The starting design was a 64-residue helical minibinder aimed at a head-tail connector protein from an unclassified Paracoccus, and the modelling could not settle on where it sat against that target. All structures and binding effects described here were computed, and none was measured in a laboratory.

Target (possibly a single domain of the protein): MVQLVDLDEIKAALRIDGDDEDAALELLCEAVSEAVIAYLKSGADAFIEDGEVPSGAVVPNRVKVATIYWIGVLRRNPDNDTEGAFQLGYPPLPVVSMLYQMRDPALA

Starting binder: PFSDEEVELLIETVDNMFEVAKKKGADDEDLYGLIDILENVKPNVSEKKAKKIEKLIDKIRNYL

The predicted pose of the binder on its target:
């Protein structure tokens, strides 16, 4: 299982108090992280190895913001968010705006 | 174009990430990343929301 951000980062950025939502947030984080990695394709190779963030790797802040934003979208619209998270064909347009430059790195 | 609800969530998220970045001693690169996100979104929103986005961009730039 891969998570591009930790729970404390999510809760700080979304201003979530307490632990009541921790299990839901972890599920969303896993689903969104996988979708972000899939969107980035080879662009994720800088911080993903064998489906994990290797020890010492740094996830770019732009990737973290996009991941947290997407989690926030799903959290605020739970009826649509559950289906959207499991039907991740394309990210919300704000996420695309944050990440599109990373899809075309000059790395092999 | 983005819905007003999508834009309000984005504004809230970036504003909160700016506050987190300030507490962690963010460097200029992190803050320019936040501004770049907002600039990329601004053309795709209503004029009312674009003005809110501009205010947030100015807030971050003034901190720099």
């Amino acid at each position: 299982m891969v998570q591009l951000v930790d729970l404390d980062e999510i809760k700080a950025a979304l201003r979530i108090d307490g632990d009541d939502e921790d299990a839901a947030l972890e599920l969303l984080c896993e689903a969104v992280s996988e979708a972000v990695i899939a969107y980035l394709k080879s662009g994720a190779d800088a911080f993903i190895e064998d489906g994990e963030v290797p020890s010492g790797a740094v996830v770019p802040n732009r990737v973290k913001v996009a991941t947290i934003y997407w989690i926030g979208v799903l959290r605020r619209n739970p009826d649509n968010d559950t289906e959207g998270a499991f039907q991740l064909g394309y990210p919300p347009l704000p996420v695309v705006s944050m990440l599109y430059q990373m899809r075309d790195p000059a790395l092999a | 174009p983005f819905s007003d609800e999508e834009v309000e969530l984005l504004i809230e998220t970036v504003d909160n990430m700016f506050e987190v970045a300030k507490k962690k001693g963010a460097d200029d690169e992190d803050l320019y990343g936040l501004i770049d996100i907002l600039e990329n979104v601004k053309p795709n929103v209503s004029e009312k929301k674009a003005k809110k986005i501009e205010k947030l961009i100015d807030k971050i730039r003034n901190y720099l």

Each variant was built on the reference, meaning the best design up to that point, and compared with it. Substitutions always refer to the binder.

D36S, in helix 2, left computed binding about the same. It swapped a negative charge for a small hydroxyl group, but neither version had a reliable placement on the target, so there were no contacts to compare. The starting design remained the reference.

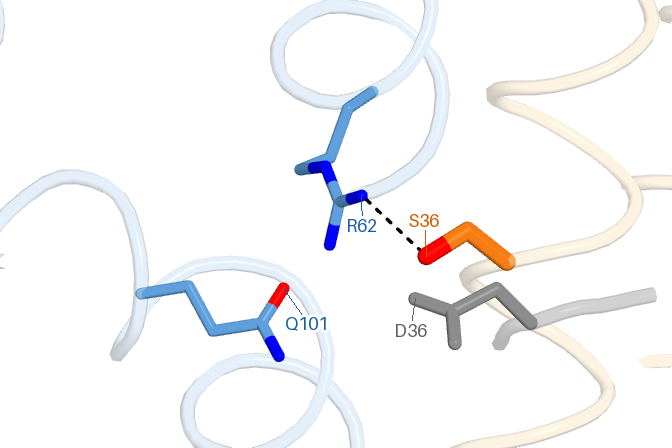
D36S near target R62 and Q101, with the old side chain in gray, the new one in orange and target residues in blue. Only one of the repeated predictions is pictured each time, with dashes for its possible hydrogen bonds; the discussion ignores those that don't recur across predictions.

L9F/L10Q ranked lower and was dropped. Two neighbouring leucines in helix 1 became an aromatic residue and a polar amide. With the binding mode still unresolved, the loss could not be traced to a contact or assigned to either substitution.

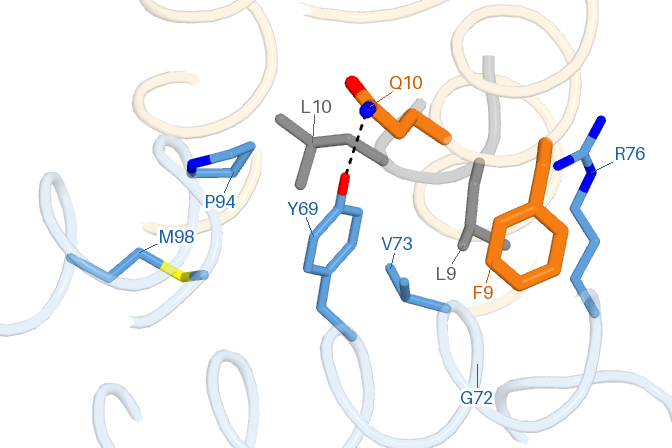
L9F/L10Q with target Y69, G72, V73, R76, P94 and M98.

E6P made no appreciable difference to predicted affinity and was not kept. Proline lacks a backbone NH and usually disrupts helices, though it is often tolerated near their start, as here in helix 1. The binder's position stayed uncertain.

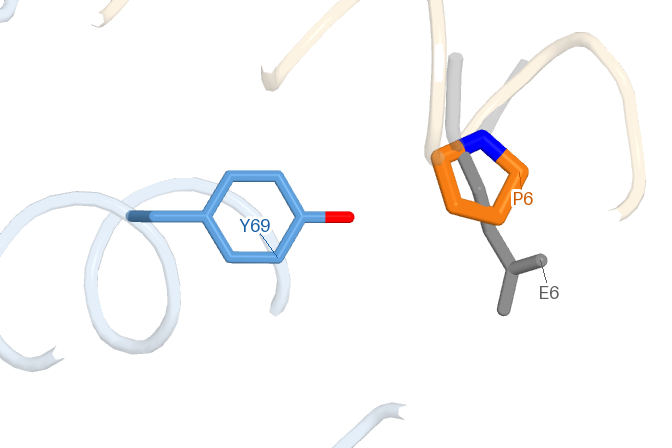
E6P beside target Y69.

With E12S, the ranking hardly moved. Removing this acidic side chain from helix 1 did not produce a defined complex, and the substitution was set aside.

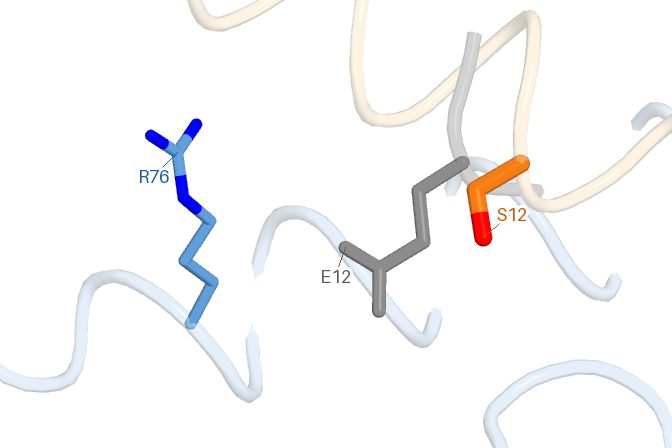
E12S beside target R76.

G33D was predicted to boost binding and became the reference. The binder now had a credible placement, with the new aspartate in helix 2 lightly touching target N61 and R62. A carboxylate suits an amide donor and a positive arginine, and replacing glycine can also steady a helix. Either effect may have helped, since the direct contact was marginal.

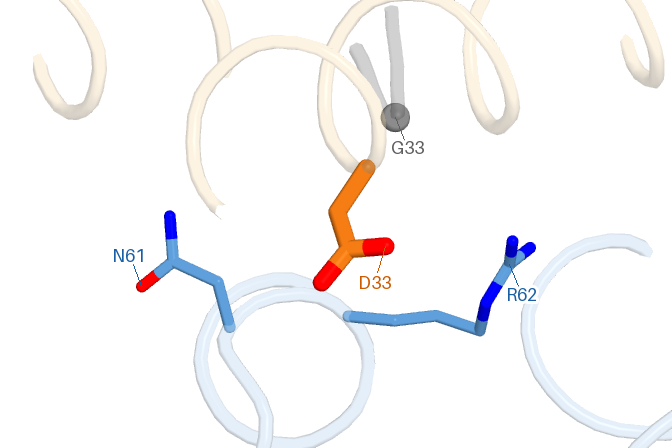
G33D with target N61 and R62.

Computed binding went down with L10E, which was discarded. In the reference, binder L10 rested against target Y69 and M98, and with glutamate there the complex was no longer well defined. The likely cause was a charge placed on a hydrophobic patch. The earlier loss with L9F/L10Q also fit a need for a nonpolar residue here.

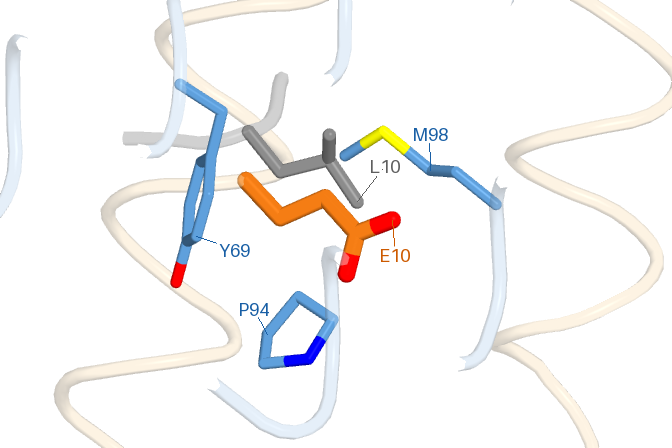
L10E with target Y69, P94 and M98.

F2L was predicted to bind worse and was not retained. The phenylalanine, in the binder's N-terminal loop, had lain against target L93, P94 and S97, whereas the leucine variant had no dependable placement. Both side chains are hydrophobic, so hydrophobicity alone was evidently not enough in this background.

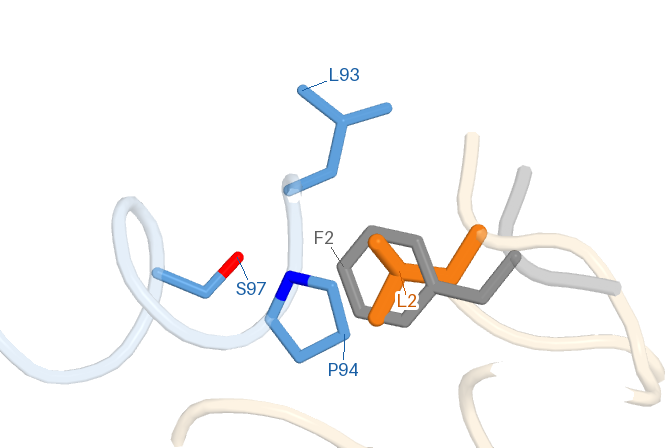
F2L with target L93, P94 and S97.

N40T ranked higher and was carried forward. In helix 2, the asparagine had grazed target R62, S97 and Q101, and the threonine grazed only R62 and S97. The clearer change came further along the helix, where binder D30 and D33 both gained hydrogen bonds to target N61, and D33 also packed against it. The compact threonine may have let the helix seat better.

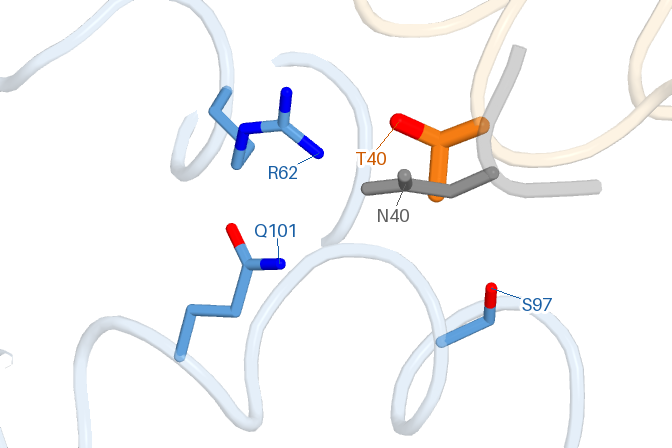
N40T with target R62, S97 and Q101.

For V20M/T40Q, predicted affinity was lower, so the reference stood. Methionine in helix 1 kept the valine's contact with target A12 and also reached target E9. Glutamine replaced the threonine's light touches with hydrogen bonds to target R62 and the backbone of S97. These added contacts did not explain the loss. Long, flexible side chains cost more entropy to fix in place, which may have mattered, but neither substitution was tested alone.

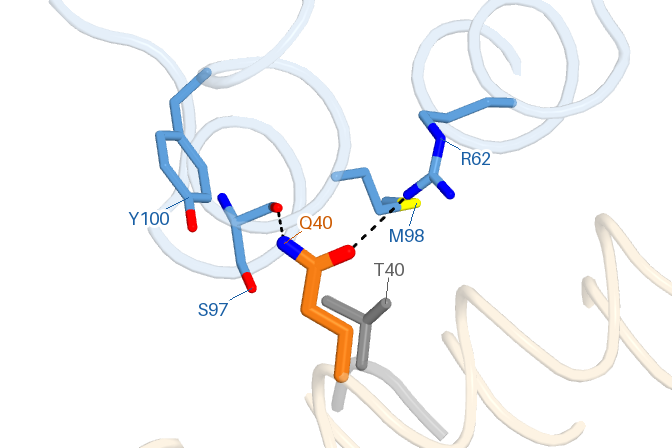
T40Q with target R62, S97, M98 and Y100.

K24H had essentially no effect on computed binding and was left out. The lysine in helix 1 had only brushed target E9, and histidine made no lasting contact. Any attraction between those opposite charges was probably contributing little.

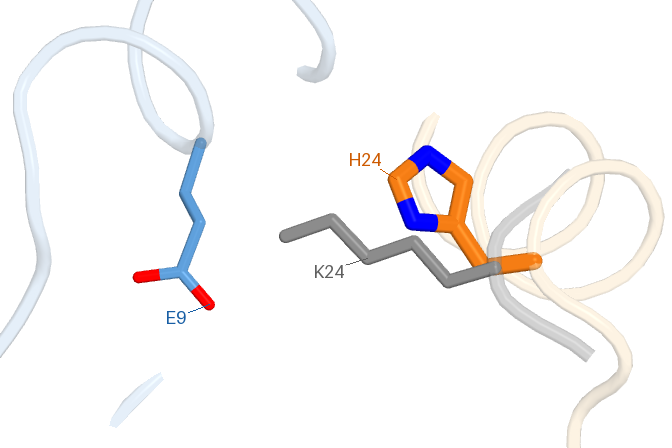
K24H beside target E9.

F2V/L9F was predicted to bind better, and both substitutions entered the reference. Valine kept the loop's packing on target L93 and P94 but no longer reached S97, which gained a hydrogen bond from binder N44. Phenylalanine at position 9 met the same target residues as leucine had: Y69, G72, V73 and R76. A broad ring could plausibly cover that surface more fully, since G72 has no side chain and leaves room.

The credit could not be divided between the two. Still, L9F had earlier been part of a losing pair, which showed how little such a pair says about either member. The result also meant that position 2 did not strictly need an aromatic ring, despite the outcome of F2L.

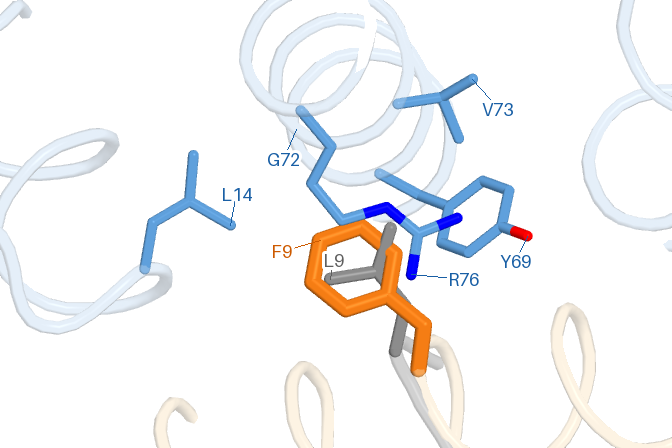
L9F with target L14, Y69, G72, V73 and R76.

With K49A, computed binding went up, and the alanine was kept. This helix 3 position made no lasting contact with the target before or after, so the contacts offered no explanation. An indirect effect through alanine's strong helix preference or the binder's altered net charge was possible.

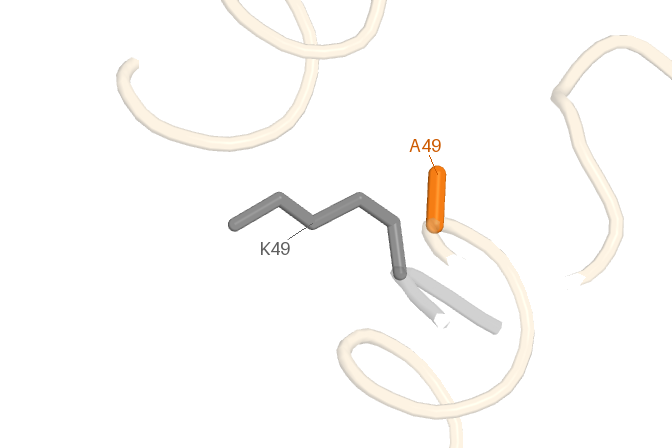
K49A, with no target residue close enough to be drawn.

D30V ranked about level with the reference and was not adopted. The aspartate's hydrogen bond to target N61 gave way to a glancing valine contact, and binder M17 lost its packing on target I68. That hydrogen bond therefore appeared dispensable, perhaps because binder D33 also engaged N61.

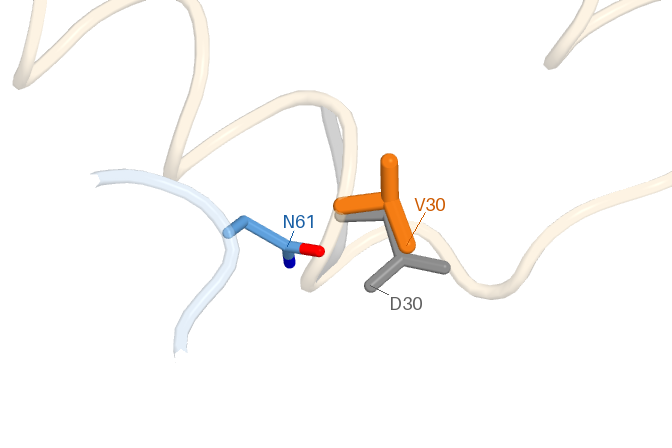
D30V beside target N61.

Predicted affinity was likewise little changed by E6A, and the glutamate stayed. Alanine gave up the packing on target P94 but preserved the hydrogen bond to target Y69. That bond used the binder's backbone, which probably explained why the side chain mattered so little.

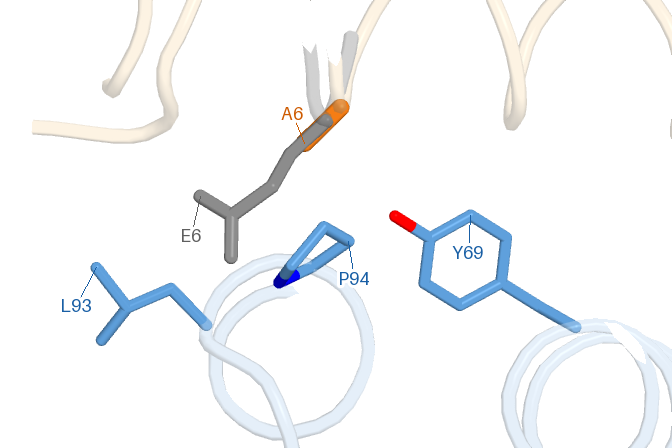
E6A with target Y69, L93 and P94.

I37T was predicted to improve binding and became the new reference. Threonine in helix 2 packed against target R62, V65 and M98, just as isoleucine had. Elsewhere, binder V20 lost its contact with target A12, and binder T40 lost a hydrogen bond it had by then formed to R62, so the contacts did not account for the gain. One possibility was that a smaller branched residue, with both a methyl and a hydroxyl, better suited this boundary between nonpolar and charged surface.

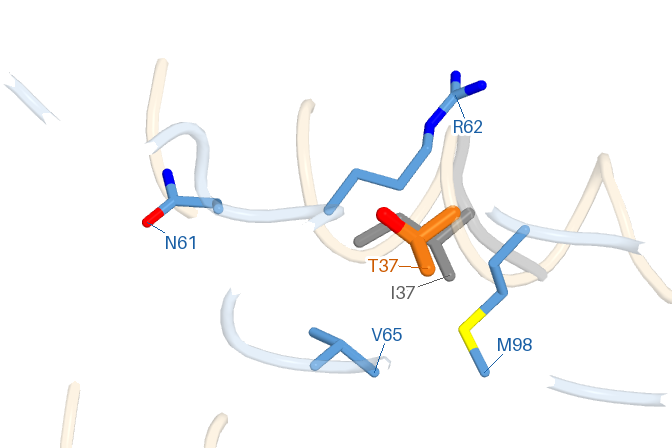
I37T with target N61, R62, V65 and M98.

D30V/D36S ranked higher, and both substitutions were kept. Valine again traded the hydrogen bond to target N61 for a faint contact. Serine formed a hydrogen bond to target R62, which the aspartate had only skimmed, and binder V20 regained its packing on target A12.

The serine bond was a plausible source of the gain, as a well-placed hydroxyl can be worth more than a poorly placed charge. However, neither substitution was isolated in this background. Each had been neutral alone in an earlier one, D36S at a stage when the binder had no settled position.

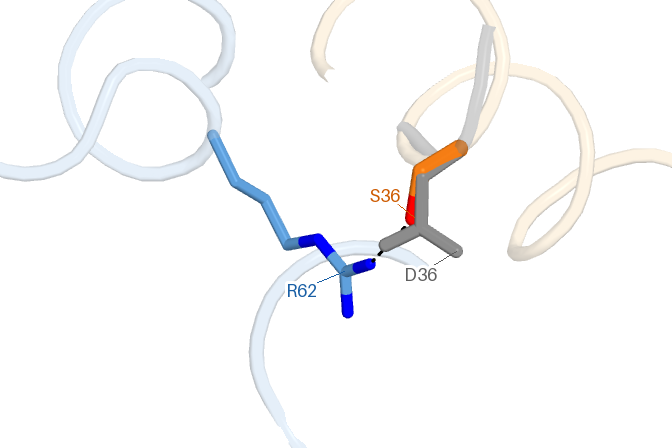
D36S beside target R62.

That variant was the best overall, carrying F2V/L9F/D30V/G33D/D36S/I37T/N40T/K49A. It ranked far higher than the starting design, and its interface was predicted with confidence.

Final binder: PVSDEEVEFLIETVDNMFEVAKKKGADDEVLYDLISTLETVKPNVSEKAAKKIEKLIDKIRNYL

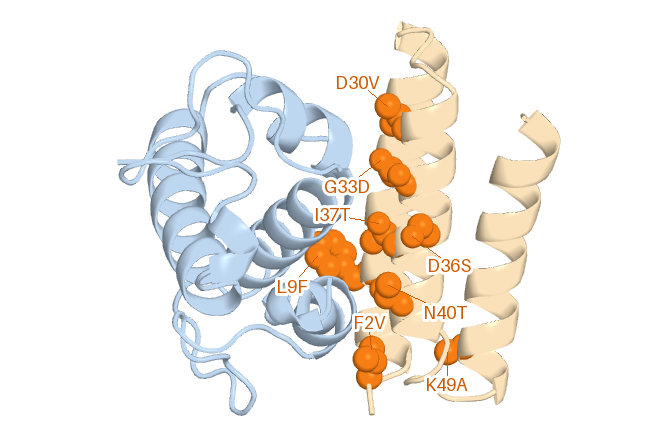
The final complex, with the target in pale blue, the binder in pale orange and side chains that differ from the start as orange spheres.

For this target, the predictions favored a largely hydrophobic face on helix 1 and the loop before it. Binder F9 covered target Y69, G72, V73 and R76, L10 lay on Y69 and M98, and V2 met L93 and P94. Further along, binder M17 packed on target A13, V65 and I68, and V20 on A12, while N16 hydrogen-bonded to R15 and the backbone of A13. N16 and M17 were never varied, so their roles rested on the modelled structure alone.

On helix 2, the predictions favored short polar side chains: aspartate at 33 for target N61, serine at 36 for R62, threonine at 37 against R62, V65 and M98, and threonine at 40 for the backbone of S97. Binder V41 and N44, also never varied, completed the contact with S97. Positions 6, 24 and 30 tolerated the replacements tried.

The predictions argued against a charge at position 10, leucine at position 2 in the background tested, and the combination of longer side chains at 20 and 40. They favored compact residues that fit their surroundings over simply adding contacts.